Our target was a DUF6221 family protein from Micrococcales, or possibly one domain of it. The site was a mostly helical surface, with acidic and basic side chains set among a few hydrophobic ones, and the binder was a nanobody of 124 residues. Every structure and outcome here was computed, and none was tested at the bench.

The target sequence: MTITEFLLARIAEDEAEARSKPTTYLYIHPDGYDMADMGPGYVLAANPARVLAECAAKRAIIEPARDATYYAKRVDRELLGGPRDAMADPYPGDVILRHLAAVYADHPDYQQEWKP

The starting nanobody: DVQLVESGGGLVHPGGSLRLSCAASGRTLSGYAMGWFRQAPGKDREFVAAIRWTGRKTYYADSVQGRFTISRDNDKNSVYLQMNSLKPEDTAVYYCAAGEDEVDPDSPEDYDYWGRGTQVTVSS

Numbering runs sequentially along each chain, without an antibody scheme. The site took in the target's M1 and T2, in a loop, and helical stretches from T4 to L8 and from I62 to R77. A script chose the mutations, always in the binder, and applied them to the best design so far, which I'll call the template.

We began with R56Y and E102L. In CDR2, R56 formed a salt bridge with the target's E63, while in CDR3, E102 paired with the target's R66 and lay against Y70. Together, these mutations were expected to lower affinity for the target. The variant had no reliable pose. Both replacements removed a complementary charge, a plausible cost, though we couldn't divide the blame.

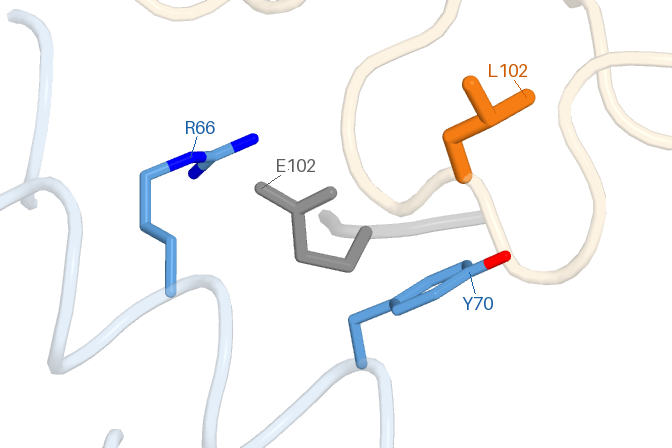
E102L beside the target's R66 and Y70, with the old side chain gray, the new one orange and target residues blue. Each close-up shows one of several predicted models, with close polar atoms joined by dashes; the discussion ignores those that don't recur across predictions.

Next came R27E, W53L and D110R. In CDR1, R27 touched the target's M1 and paired with E5. W53, in CDR2, rested on the target's T4, I62, E63 and R66, and D110, in CDR3, paired with its R77. According to the structural model, this combination decreased binding. The nanobody could not be placed with confidence. Two charge reversals may have turned attraction into repulsion, but the tryptophan had gone too.

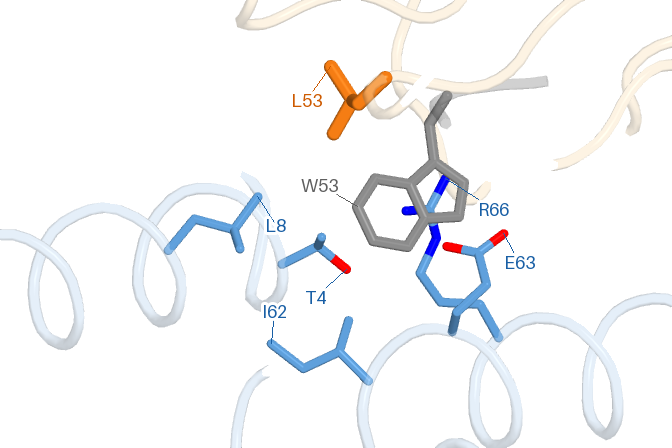
W53L with the target's T4, L8, I62, E63 and R66.

Then W53L was made alone, replacing the ring that spanned the target's T4, I62, E63 and R66. Predicted binding under this mutation was impaired. Again the pose was uncertain, and this time one change was enough. Leucine is hydrophobic too, but it probably cannot cover as much surface as a broad, flat indole.

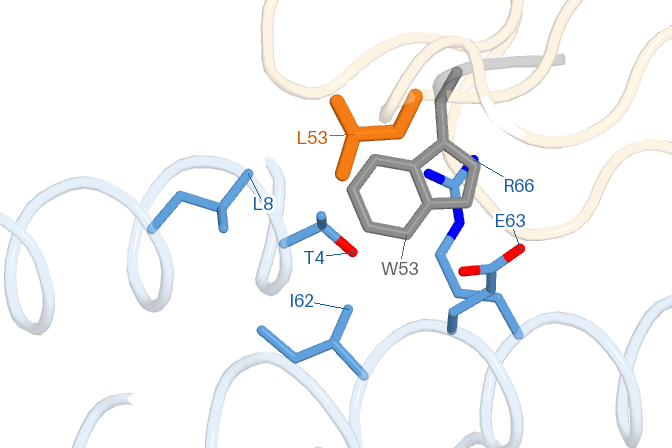
The single mutation W53L among the target's T4, L8, I62, E63 and R66.

Next door, T54S trimmed a threonine that leaned on the target's E63. This mutation was expected to leave affinity about intact. Serine made a hydrogen bond to E63, perhaps making up for the lost packing. With no clear gain, the template kept threonine.

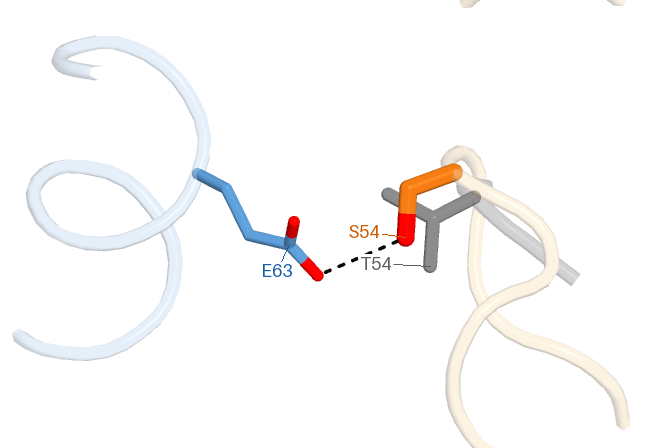
T54S next to the target's E63.

T54K and E102W changed that same threonine beside the target's E63, along with the glutamate that met its R66 and Y70. In the structural model, the pair decreased binding. No dependable pose emerged. Lysine might seem a natural partner for E63, but any benefit may have been outweighed by putting a bulky, neutral ring in place of R66's charge partner.

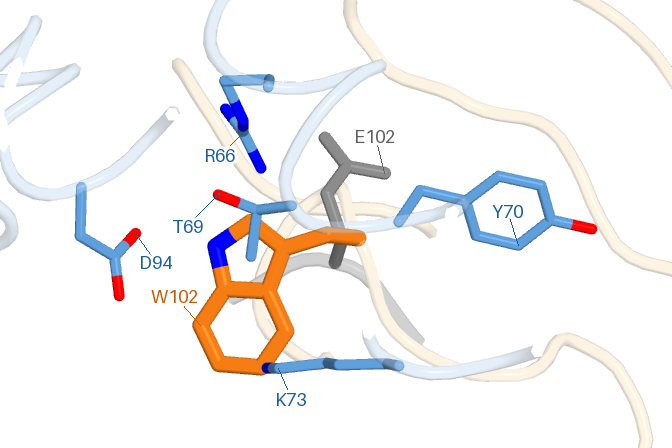
E102W, with the variant laid onto the earlier design's pose, near the target's R66, T69, Y70, K73 and D94.

Another variant combined S30R and D110E. S30, in CDR1, only grazed the target's E5 and L8, while D110 held its salt bridge to R77. Computed binding under these mutations was impaired. There was no trustworthy pose to explain why. Both side chains grew longer, so either could have fitted poorly, even with the negative charge at 110 preserved.

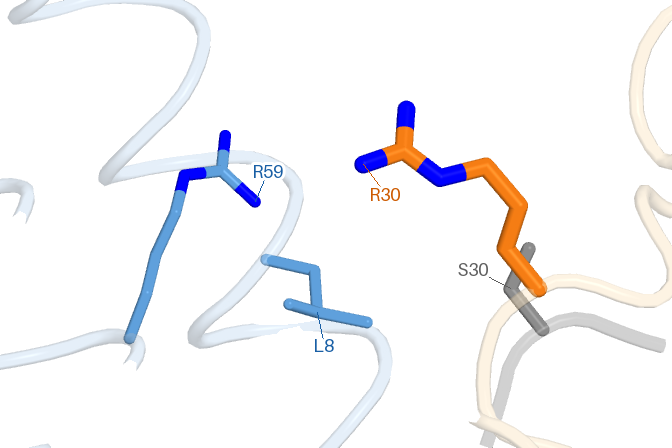
S30R with the target's L8 and R59.

G31A added a methyl group in CDR1, where glycine's backbone formed a hydrogen bond with the target's R66. This mutation was expected to raise affinity for the target. Alanine kept that bond and also nestled against the target's T4 and E5. The methyl probably filled a small gap, and it may have steadied the loop as well. This variant became the template.

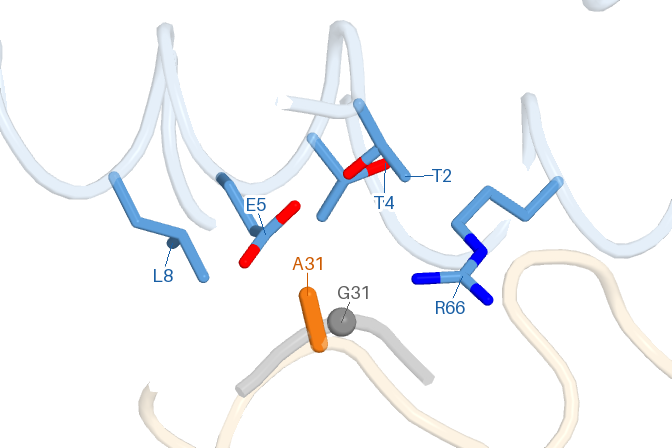
G31A among the target's T2, T4, E5, L8 and R66.

Staying in CDR1, we come to R27M, T28E and S30Y. R27 had its contacts with the target's M1 and E5, whereas T28 just brushed E5 and S30 brushed L8. According to the structural model, the three together decreased binding. The pose was unresolved. Removing a positive charge and adding a negative one near E5 was a plausible cause, though the bulky tyrosine could have contributed.

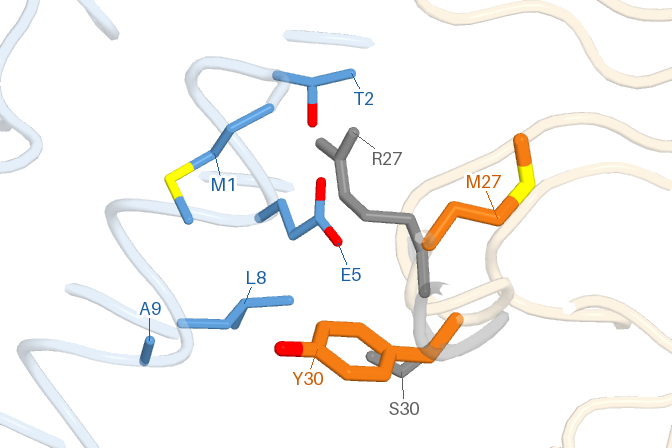
R27M and S30Y near the target's M1, T2, E5, L8 and A9.

In CDR3, E102F, S107G and D110A came together. E102 met the target's R66 and Y70, S107 lightly touched R77, and D110 paired with R77. Predicted binding under this set was impaired. Phenylalanine settled against the target's T69 and K73, while positions 107 and 110 made no lasting contact. The binder's Y32 gained a contact with T2, but its R27 lost M1 and its D104 lost a salt bridge to R74. The new packing apparently could not repay the missing charge pairs.

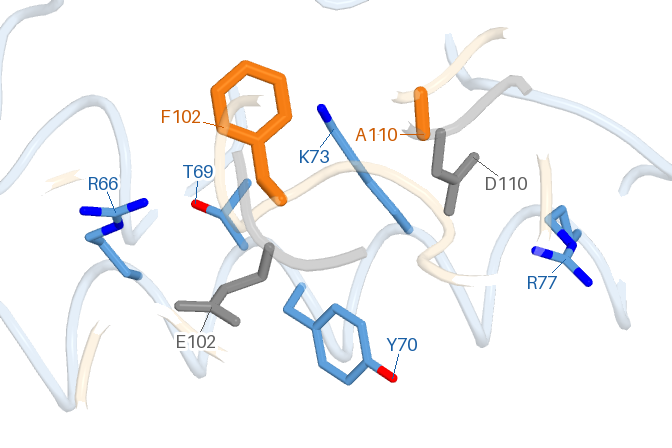
E102F and D110A with the target's R66, T69, Y70, K73 and R77.

A31L, W53Y and E100Q involved all three loops. A31 sat against the target's T4 and E5 with its backbone bonded to R66, W53 covered the patch around I62, and E100 lay on T2. These mutations were expected to lower affinity sharply. No convincing pose was found. Leucine may have overfilled the space that suited alanine, and tyrosine may have covered too little, but no single cause was isolated.

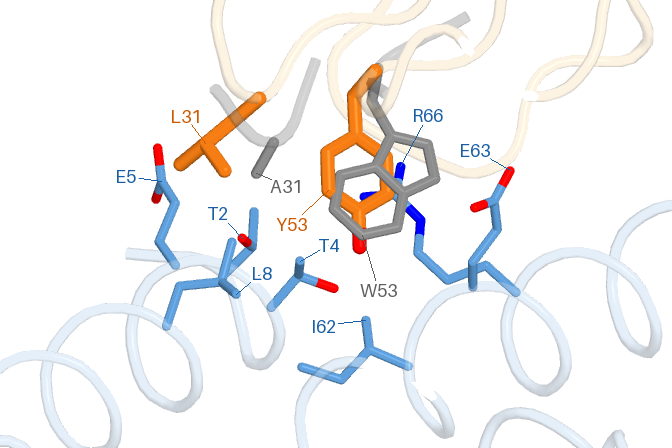
W53Y and A31L with the target's T2, T4, E5, L8, I62, E63 and R66.

Y32F removed the hydroxyl from a CDR1 tyrosine that both lay against the target's E5 and formed a hydrogen bond with it. According to the structural model, this increased binding. Phenylalanine kept the packing, though the binder's R27 lost touch with M1 and its D101 lost a salt bridge to K73. Those contacts don't explain the gain, but they suggest the hydroxyl was dispensable. F32 joined A31 in the template.

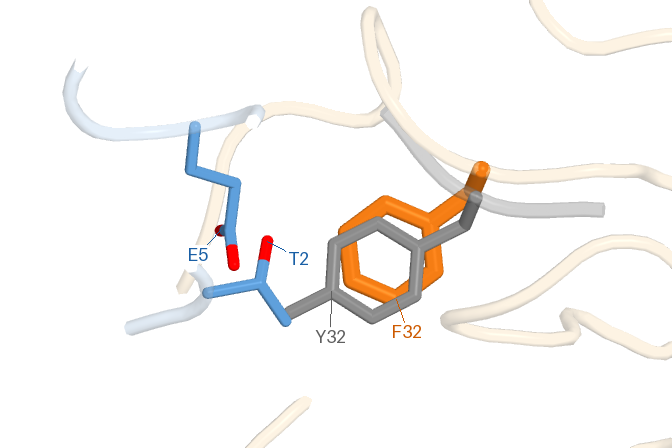
Y32F beside the target's T2 and E5.

E100D shortened a CDR3 glutamate that rested on the target's T2 and, through its backbone, bonded to R66. Predicted binding under this mutation was severely impaired. Aspartate made only glancing contact with R66. Farther away, the binder's R52 lost its salt bridge to E63, and its D104 lost a hydrogen bond to Y70. Since the charge was unchanged, the extra length of glutamate probably helped to seat the loop.

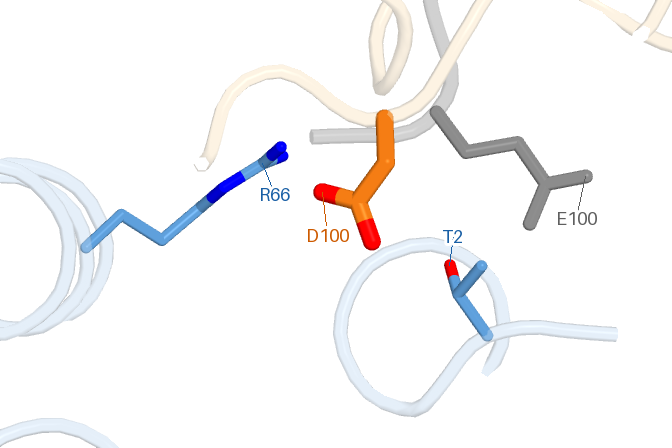
E100D with the target's T2 and R66.

D101E made the opposite swap at the neighboring position, where aspartate scarcely reached the target's R66. It was expected to leave affinity essentially unchanged. Glutamate formed a salt bridge with the target's K73, but the binder's E100 now sat near the similarly charged E5. The two effects may have cancelled, and the template kept D101.

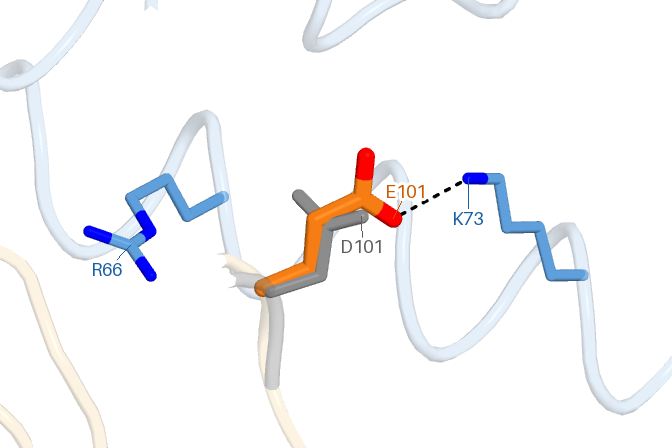
D101E with the target's R66 and K73.

Back in CDR1, R27D replaced the arginine paired with the target's E5. According to the structural model, it greatly decreased binding. The variant had no well-defined pose. An acid facing another acid would be expected to repel, on top of the loss of the salt bridge.

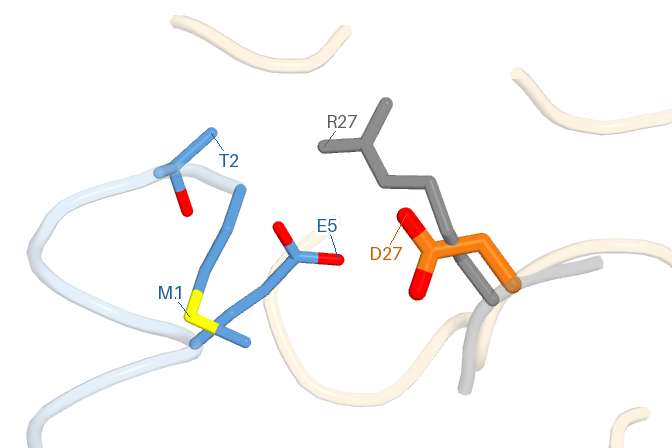
R27D near the target's M1, T2 and E5.

R27T exchanged that same partner of the target's E5 for a small, neutral, polar residue. Computed binding under this mutation was severely impaired. Threonine did form a hydrogen bond with E5, but that was apparently a poor substitute. Taken with R27D, this suggested that the position needed arginine's positive charge, its reach, or both.

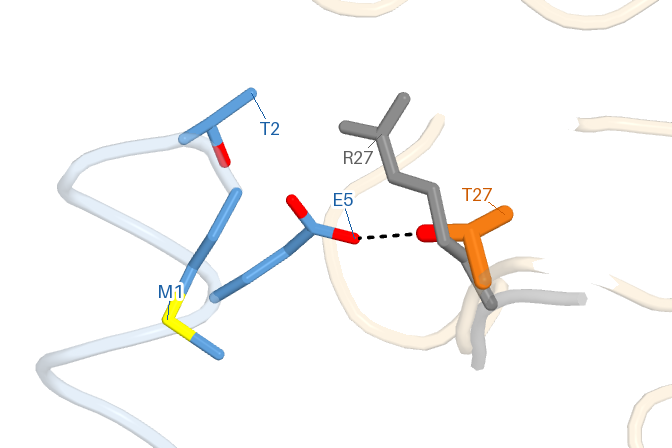
R27T near the target's M1, T2 and E5.

G99M and P105L changed two CDR3 residues that had no persistent contact with the target. The pair was expected to raise affinity. Methionine still made no lasting contact, and leucine just brushed the target's Y70. Elsewhere, the binder's R52 gained packing against Y70, its K57 a hydrogen bond to Y71, and its V103 packing against K73, while the R52 bridge to E63 and the D104 bond to Y70 disappeared. Replacing glycine and proline may have reshaped the loop, though neither mutation could be credited alone. Both entered the template.

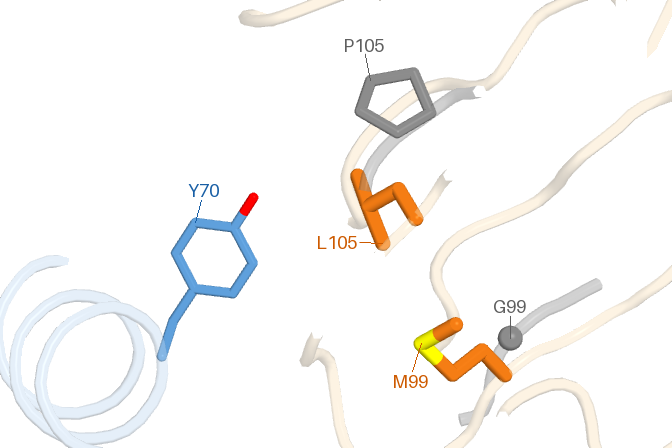
P105L and G99M with the target's Y70.

F32D and D104Y followed. F32 lay against the target's E5, and D104, in CDR3, formed salt bridges with its R74 and R77. In the structural model, these mutations greatly decreased binding. D32 brought a negative charge close to E5. Y104 lay against the target's K73 and R77 and bonded to the K73 backbone, but the salt bridges were gone, as was the binder's V103 contact with R77. Charge matching had probably suffered at both places.

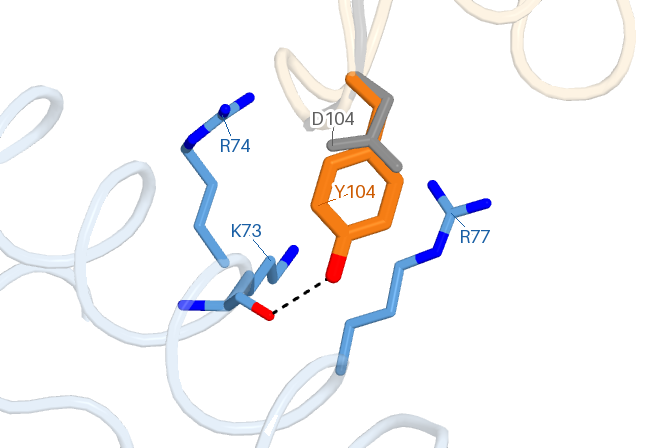
D104Y with the target's K73, R74 and R77.

Then came R56K, D101L and D104T. R56 paired with the target's E63, D101 grazed K73, and D104 bridged R74 and R77. Predicted binding under these mutations was impaired. Lysine kept the E63 salt bridge, leucine brushed the target's T2, and threonine touched R77 and made a hydrogen bond to it. The binder's K57 lost its bond to Y71. Removing acids from a loop facing basic residues was the likeliest cost.

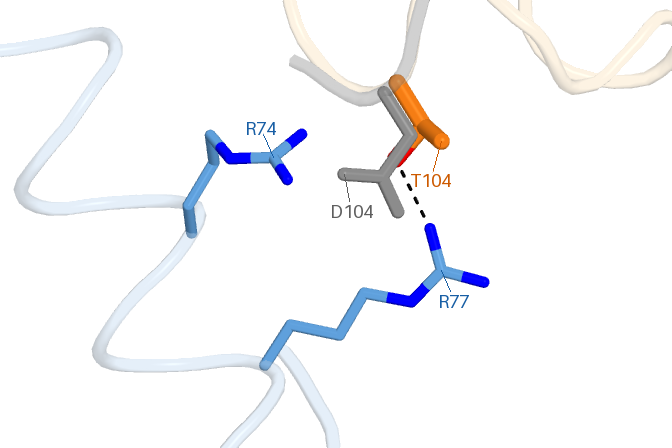
D104T beside the target's R74 and R77.

In CDR2, T54N, R56K and Y59I were combined. T54 rested on the target's E63, R56 paired with it, and Y59 lightly touched Y70. These mutations were expected to raise affinity for the target. Lysine again kept the salt bridge, asparagine only grazed E63, and isoleucine made no lasting contact. The binder's D101 gained a salt bridge to K73, although its E100 moved near the acidic E5 and its K57 lost the Y71 bond. These mixed changes don't clearly explain the gain or single out a mutation. All three were kept.

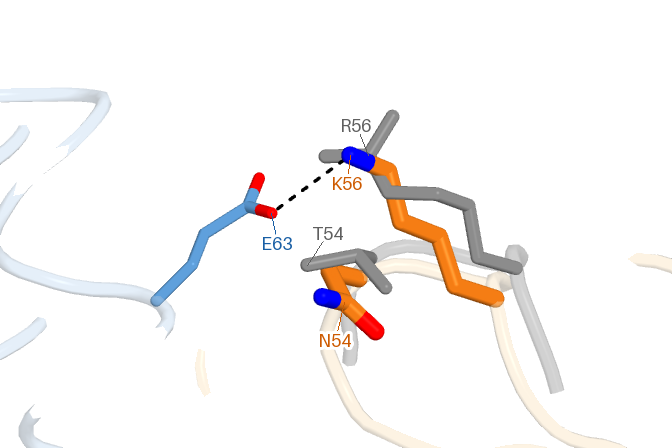
R56K and T54N beside the target's E63.

That variant was the best overall, carrying G31A, Y32F, T54N, R56K, Y59I, G99M and P105L. Its predicted binding was far better than that of the starting nanobody, and its interface was modelled with confidence.

Its sequence: DVQLVESGGGLVHPGGSLRLSCAASGRTLSAFAMGWFRQAPGKDREFVAAIRWNGKKTIYADSVQGRFTISRDNDKNSVYLQMNSLKPEDTAVYYCAAMEDEVDLDSPEDYDYWGRGTQVTVSS

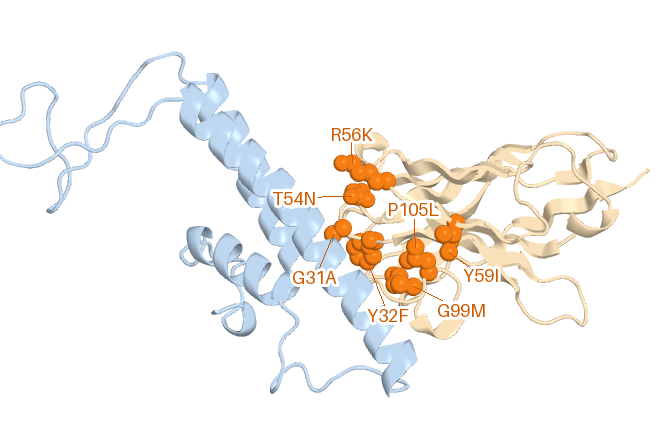
The final complex, with the target pale blue, the binder pale orange and side chains that differ from the start as orange spheres.

So what did this target want? The predictions favored matched charges: binder R27 facing the target's E5, R52 facing D67, and lysine or arginine at 56 facing E63. Across from the target's R66, K73, R74 and R77, they favored an acidic CDR3, with E102, D104 and D110, though these were only changed alongside other residues. Position 101 accepted either acid.

They also favored close fit: tryptophan at 53 over the target's T4, I62, E63 and R66, a small alanine at 31, phenylalanine at 32 against E5, and the full length of glutamate at 100 against T2. M99 and L105 were favored as a pair, with the binder's L105 and V103 ending up against the target's Y70, K73 and R77.

The predictions argued against shrinking W53 or E100, giving up R27, bringing more acids toward the target's E5, and trading the CDR3 salt bridges for neutral contacts. Whether any of these designs really binds remains unknown.